Target, UPF0235 protein TALC_00141 from Archaea: MELADVSRRKDGAVEVDVLVSPKASRSGIGGIDEWRKRLIVKVRAPPVEGKANKEVADVFSEVTGCRAAVTSGMTSHQKTVTITGDPDDICARLQKTL

Starting nanobody, numbered sequentially along its chain: QVQLQESGGGLVQTGGSLRLSCKASGRTDDIVLTAWSRQAPGKQREFVASIGFLLGTIYYSGSVKGRFTVSRDNAKETVYLQMNDLKPEDSAVYYCAAIARDYGDDYSDQFAYWGRGTQVTVSS

Computed backbone of the complex, before any changes:
């Protein structure tokens, strides 16, 4: 399963379907969950009051160099992250984490 | 809001070194990463280096890797770009940029902030 199977290129953005693993010892991207067809993201935040959403956005912003936001699944472990920028650069950066 | 101020630019001979500083002020606790970009006359702005504040992730463009080093001093709210073995093609206006969180109506909103730039000129 490839990055393209869990993401969508848009004009000036990339959307990524993620599975959040909260209360992790370290933040970061943890590979692809082929069962759920989502990119695993580990966060140290507990799954309360948007703290996980904030850290998820921070992880993707740091690894891509672009602004990121959780745009779907705000109260779910299954979220969509939207990353604003050049889709080729964003996907190349995300690929390096896999 | 976040304000960024670059400093440390100047004129240097080929093979020389400079250290650029990007000092942040305002809501600096909200900064997620700081990046350096550069723009030469008649060219598009290009990525140089970045440093992340959560994971500690550092990236370099291929053209500067091995010659430039990005680093951070949290106590001074400053990110540095040490530029060694400078070449004429490194001549440009260097900008720092930061991505920082905003707590408006969306828990995950972020904004990009840019400095005014500092000129680096590398002479033959």
């Amino acid at each position: 399963m490839e990055l393209a199977d869990v993401s969508r290129r848009k004009d000036g953005a990339v959307e990524v379907d993620v599975l959040v693993s909260p209360k992790a010892s370290r933040s970061g991207i943890g590979g692809i969950d082929e069962w759920r067809k989502r990119l695993i993201v580990k966060v140290r935040a507990p799954p309360v009051e948007g703290k996980a959403n904030k850290e998820v956005a921070d992880v993707f912003s740091e690894v891509t160099g672009c602004r990121a936001a959780v745009t779907s699944g705000m109260t779910s472990h299954q979220k969509t992250v939207t990353i604003t920028g050049d889709p080729d650069d964003i996907c190349a950066r995300l690929q390096k984490t896999l | 809001q976040v304000q960024l101020q670059e400093s440390g630019g100047g004129l240097v001979q080929t093979g020389g070194s400079l250290r650029l500083s990007c000092k942040a002020s305002g809501r600096t606790d909200d900064i997620v990463l700081t990046a350096w970009s550069r723009q030469a006359p008649g060219k598009q702005r290009e990525f140089v280096a970045s440093i992340g504040f959560l994971l500690g992730t550092i990236y370099y463009s291929g053209s500067v890797k091995g010659r430039f080093t990005v680093s951070r001093d949290n106590a001074k709210e400053t990110v540095y770009l040490q530029m060694n073995d400078l070449k004429p093609e490194d001549s440009a206006v260097y900008y720092c940029a930061a991505i920082a969180r905003d707590y408006g109506d969306d828990y995950s909103d972020q904004f990009a902030y840019w400095g005014r730039g500092t000129q680096v000129t590398v002479s033959s």

The site ran along the target helix that carries K54, D58 and E62, through the G65–R67 loop and into the strand beginning at A68. In the starting binder, CDR2 wrapped around target E62, with the backbone of residues 53 to 57 hydrogen-bonding to it. CDR1 rested on the helix, and CDR3 reached from target K54 across to R67 and V70. All structures and outcomes here were computed by a predictive model, and none was measured. Each variant was built on the baseline, the best design up to that point, and compared with it.

I99M+R101D+D109Y was favored by the calculation and became the baseline. Binder R101 had formed a salt bridge with target D58 while sitting near the like-charged K54; D101 reversed this, pairing with K54 and lying near D58. M99 kept the packing on target C66 and R67. Y109, replacing an aspartate with no stable contact, hydrogen-bonded to R67 through its backbone, as did binder A100. Closer engagement of R67 may have helped, but the three substitutions could not be separated.

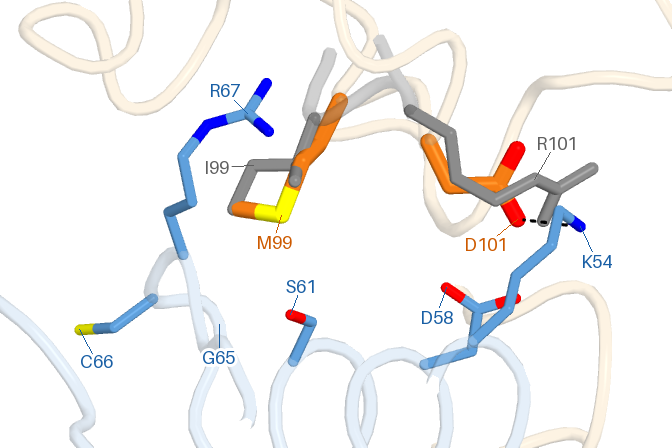
I99M and R101D near target K54, D58, C66 and R67, with old side chains in gray, new ones in orange and target residues in blue. Throughout, dashed lines are the polar contacts of just the one model drawn; a bond that most other predictions lack is treated as absent in the text.

With T57I+Y59Q+S108G, predicted affinity was far lower. Binder I57 gave up the threonine's side-chain hydrogen bond to target E62 and added packing on V63. Q59 hydrogen-bonded to target R93 where the tyrosine had packed, and G108 only grazed the surface. The binder shifted, and A100 and Y107 lost their hold on target R67, which may have mattered more than the local exchanges.

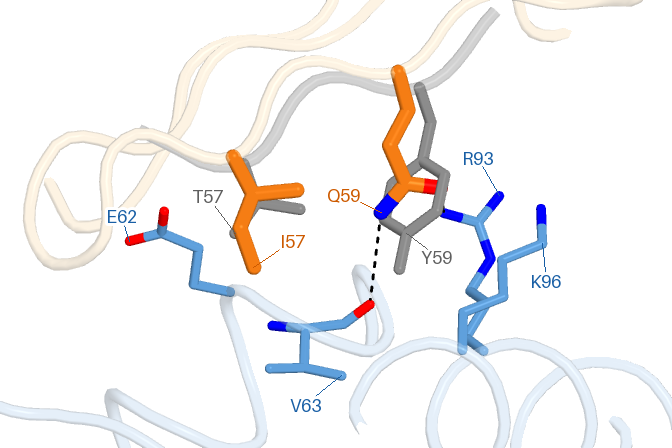
Y59Q and T57I beside target E62, V63, R93 and K96.

F53L+F111Y was also strongly disfavored by the calculation. Binder L53 retained the backbone hydrogen bond to target E62, and position 111 remained marginal. CDR3 lost some packing on target D58, C66 and R67, but the contacts of the substituted residues offered no clear explanation for so large a drop.

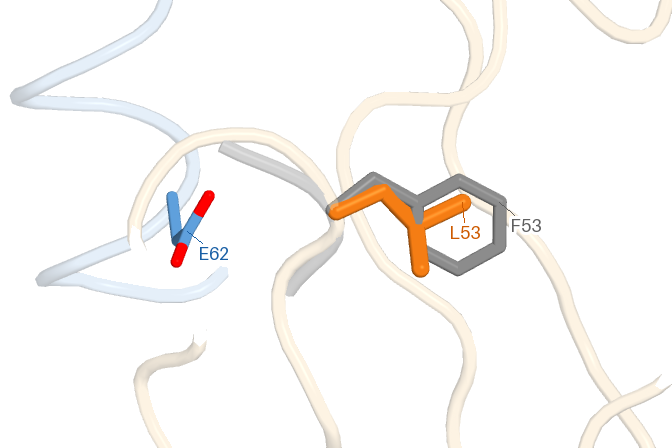
F53L next to target E62.

L33I+Y107G+A112I lowered the predicted affinity. Binder I33 packed on target E62 and G65, which the leucine had only brushed, but G107 surrendered the tyrosine's packing on R67 and I112 found no lasting partner. The salt bridge from binder D101 to target K54 and the A100 bond to R67 also disappeared, plausibly outweighing the gains.

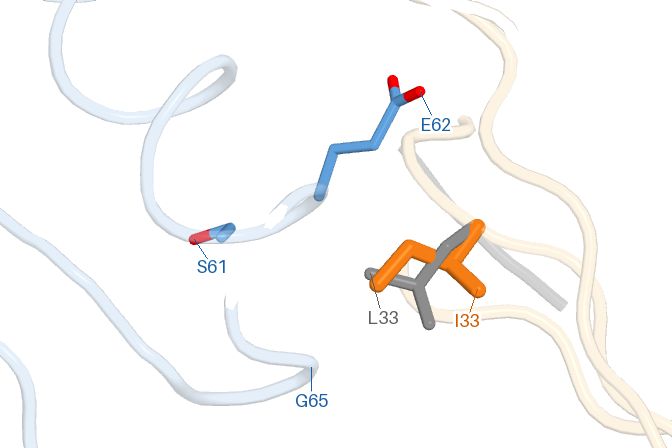
L33I facing target S61, E62 and G65.

The calculation favored Y59S+Y107G+Q110P+A112I, and all four substitutions were carried forward. The binder settled into a shifted pose in which G107 made a backbone-to-backbone hydrogen bond with target V70. Binder Y109, P110 and I112 all packed on target R67, and P110 also hydrogen-bonded to it through its backbone. S59 gave up the tyrosine's bond to the target V63 backbone and most of its contact with R93.

Y107G and A112I had just appeared in a disfavored variant, so their value seemed to depend on context. Proline restricts a backbone while glycine frees it, and together they may have let CDR3 lie along the target strand.

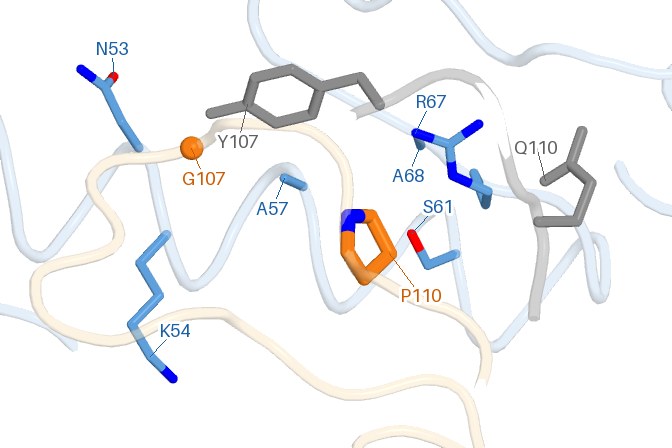
Q110P and Y107G near target K54, S61, R67 and A68, with the old binder laid onto the new pose.

L55W+Y109L gave a far lower predicted affinity, and the model could no longer place the binder with confidence. Binder L55 had packed on target S27 and E62, while Y109 had spread over R67, A68, A69 and T84. Tryptophan may have been too bulky for the first site, or leucine too small for the second.

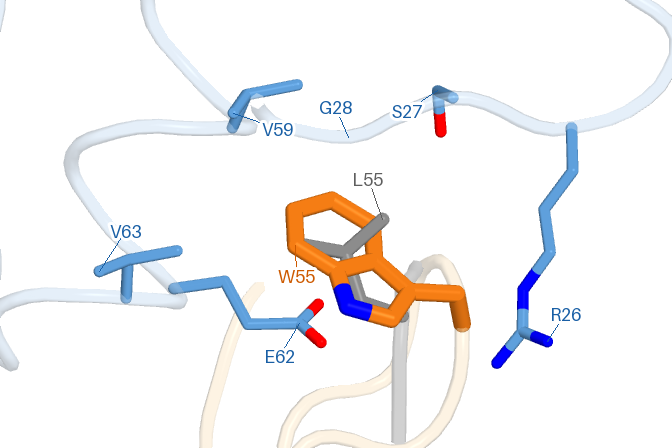
L55W among target S27, G28, V59, E62 and V63.

L55F+P110R was heavily disfavored too, with no reliable binding mode. It again put a ring in place of the binder leucine beside target E62. It also replaced the proline lying on target R67 with a flexible, positively charged residue, which would be expected to repel that arginine.

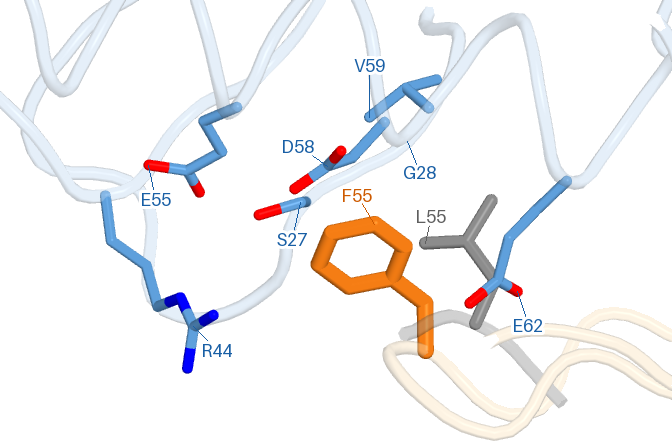
L55F near target S27, G28, V59 and E62.

For L54I+M99V+D101H, predicted affinity was lower. Binder I54 kept its contacts with target D58 and E62 but lost the leucine's packing on S27 and V59. V99 no longer held the target G65–R67 loop, and H101 traded the K54 salt bridge for a hydrogen bond to D58. Both β-branched replacements seemed to lack the reach of the residues they displaced.

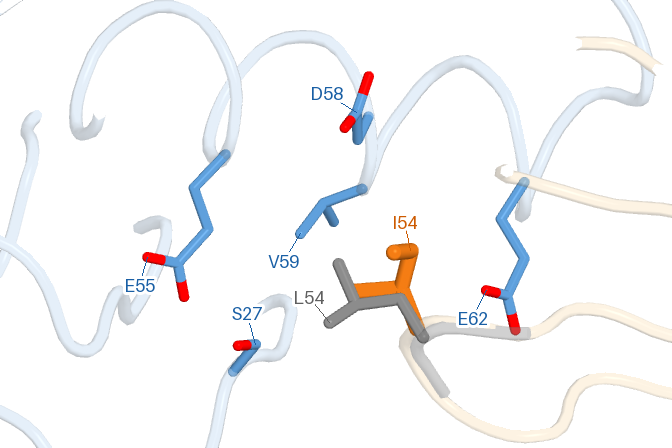
L54I with target S27, D58, V59 and E62.

L33I+L54E+G107E was strongly disfavored, and its placement on the target was uncertain. Binder L33 had packed on target E62, and L54 on S27, D58 and V59. A glutamate at 54 would bring negative charge close to target D58 and E62, and one at 107 might disturb the backbone pairing with V70. Either could have contributed.

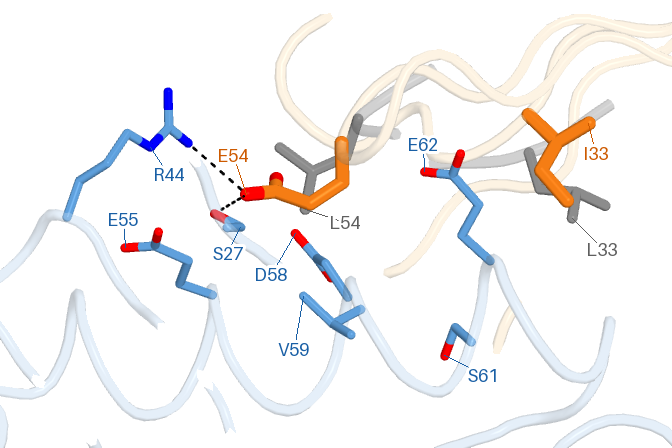
L54E and L33I near target D58, V59, S61 and E62.

Predicted affinity fell sharply with V32K+M99S. Binder V32 had packed on target D58 and E62; K32 formed a salt bridge with D58 but also approached the like-charged K54. The short S99 lost the methionine's packing on the target G65–R67 loop. The pose moved and the bond from binder G107 to target V70 broke, so the new ion pair apparently did not make up for the losses.

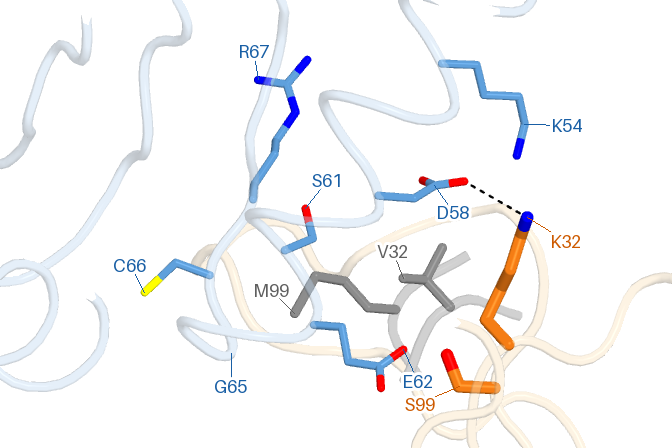
V32K and M99S with target K54, D58, E62, C66 and R67.

The calculation strongly disfavored G52Y+D105E and found no dependable pose for it. Binder G52 had been in only faint contact with target E62, and D105 with K54, so lost contacts explained little. A tyrosine immediately before the E62-binding segment might have distorted CDR2, though that remained conjecture.

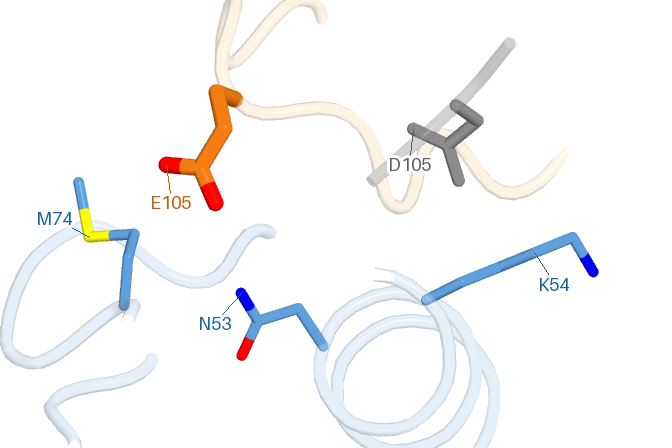
D105E near target N53, K54 and M74, with the variant laid onto the earlier design's pose.

F53L+L55T+T57I had a much lower predicted affinity and could not be positioned reliably. All three binder positions had hydrogen-bonded to target E62 through the backbone. Threonine at 55 offered less hydrocarbon to pack on target S27 and E62, and F53L had already featured in a strongly disfavored variant, but neither could be singled out.

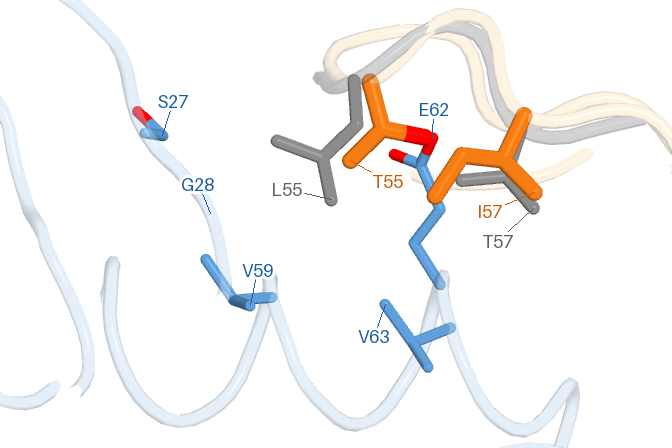
L55T and T57I by target S27, V59, E62 and V63, with the variant laid onto the earlier design's pose.

T57I+D105N raised the predicted affinity and became the new baseline. Binder I57 lost the hydroxyl's hydrogen bond to target E62 but kept the backbone bond and extended its packing to V63. The neutral N105 packed on target K54, which the aspartate had only skimmed, while binder L33 and M99 lost packing on target E62 and G65, respectively. The side-chain bond at 57 was thus dispensable here, and the earlier losses involving T57I may have come from its companions or the surrounding sequence.

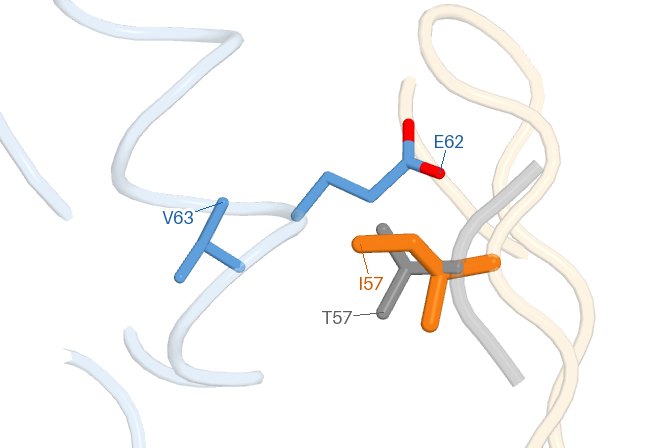
T57I against target E62 and V63.

I57Y+D101N+S108Y+Y109F was disfavored by a wide margin. Binder Y57 packed on target V63 but no longer on E62, N101 exchanged the K54 salt bridge for a hydrogen bond to D58, and Y108 stayed peripheral. F109 held target R67 but lost A68, A69 and T84, and the backbone bonds from binder G107 and P110 went as well. The tyrosine hydroxyl may have helped seat CDR3, although three other substitutions clouded that reading.

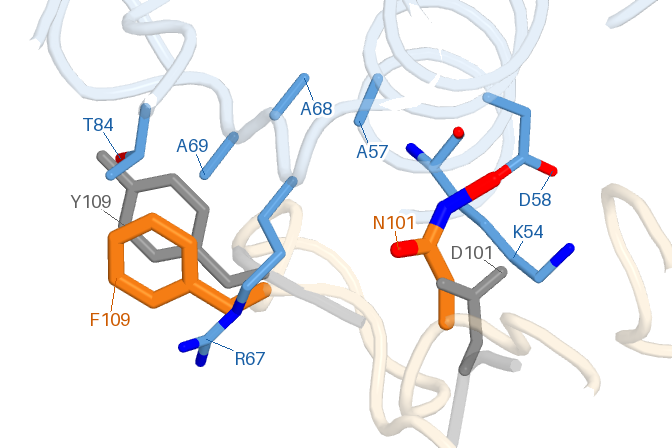
Y109F and D101N with target K54, D58, R67, A68, A69 and T84.

With L33Y+L55Y+Y109S, predicted affinity dropped steeply and no trustworthy complex emerged. Binder L33 had been at the margin of the interface, whereas L55 had fitted against target S27, V59 and E62. Tyrosines might have crowded both places, and serine could hardly cover the stretch of target from R67 to A69 that Y109 had occupied.

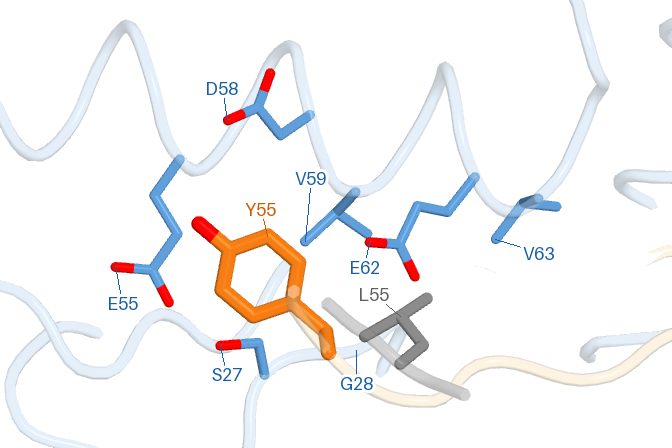
L55Y among target S27, G28, V59, E62 and V63.

D30Y+Y109H+P110N was strongly disfavored by the calculation. Binder Y30 made no stable contact where the aspartate had brushed target K54. H109 kept only a glancing contact with target R67, and N110 lost the proline's packing and hydrogen bond there. The binder shifted and shed both the K54 salt bridge and the V70 backbone bond, suggesting that positions 109 and 110 had helped to anchor the whole loop.

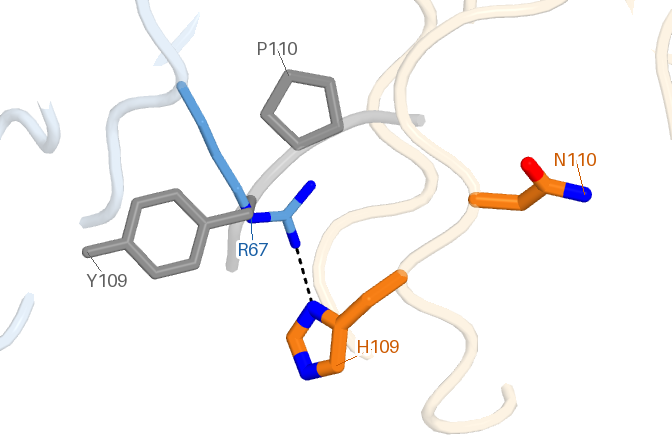
Y109H and P110N at target R67, with the old binder laid onto the new pose.

L54Y+G56R brought a large fall in predicted affinity, although both positions kept their backbone bonds to target E62. Binder Y54 gained a hydrogen bond to target D58 and packing on E55 but left S27 and V59, while R56 came close to the like-charged target R26. CDR3 also lost its salt bridge to K54 and its bond to V70, so poor fit or repulsion at CDR2 may have spread across the interface.

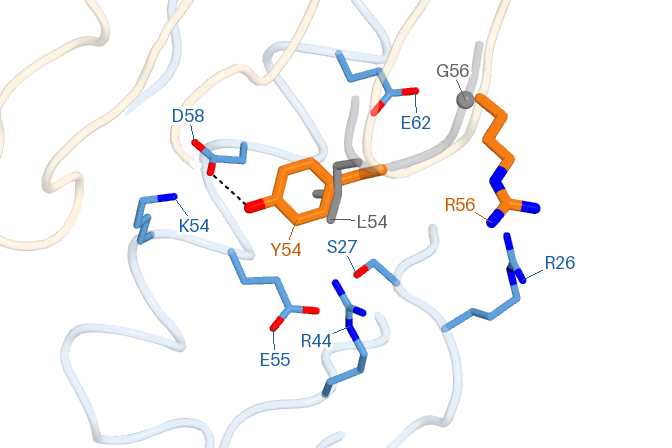
L54Y and G56R near target R26, S27, E55, D58 and E62.

The calculation gave L54F+L55F+G56S+D101L a far lower affinity and no convincing pose. Three consecutive binder residues that had bonded to target E62 were enlarged at once, which probably strained their fit. Leucine at 101 also removed the charge that had paired with target K54.

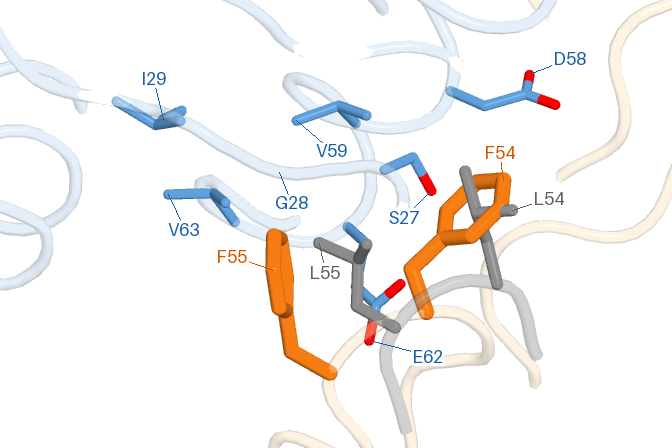
L55F and L54F by target S27, G28, D58, V59 and E62.

The best design overall was the baseline reached with T57I+D105N. Relative to the start it carried T57I+Y59S+I99M+R101D+D105N+Y107G+D109Y+Q110P+A112I, its predicted affinity was far higher, and its interface was modelled with confidence.

Final sequence: QVQLQESGGGLVQTGGSLRLSCKASGRTDDIVLTAWSRQAPGKQREFVASIGFLLGIISYSGSVKGRFTVSRDNAKETVYLQMNDLKPEDSAVYYCAAMADDYGNDGSYPFIYWGRGTQVTVSS

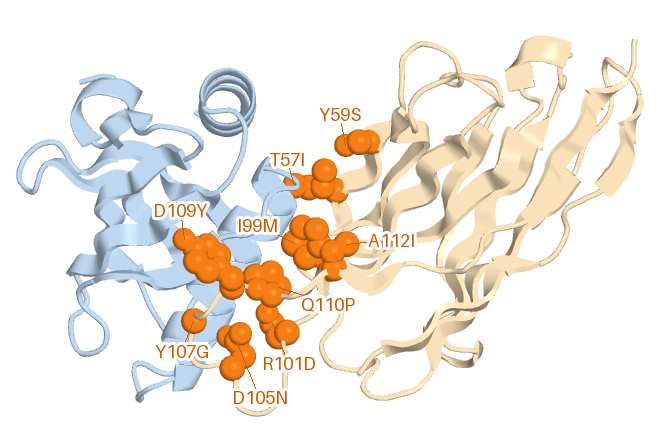
The whole final complex, with the target in pale blue, the binder in pale orange and side chains that differ from the start as orange spheres.

Because substitutions always came in groups, the preferences at individual positions remained inferences. At target E62, the predictions favored a CDR2 that offered backbone hydrogen bonds from residues 53 to 57, with F53 and G56 retained. Around those bonds they favored medium-sized aliphatic side chains: leucines at 54 and 55 against target S27 and V59, isoleucine at 57 against V63, and valine at 32 against D58 and E62. At target K54, they favored an acidic binder residue at 101 and a neutral asparagine at 105.

Around target R67, the predictions favored a long, nonpolar methionine at 99, tyrosine at 109, proline at 110 and isoleucine at 112, with glycine at 107 pairing its backbone with target V70. They argued against aromatic residues at 54 or 55, shorter side chains at 99, any of the tested replacements for Y109, and new charges at 32, 54, 56 or 110, each of which lay near a like charge on the target. The calculation favored designs that held the target's E62, K54 and R67–V70 stretch together, and an added hydrogen bond or salt bridge did not rescue variants that loosened that grip.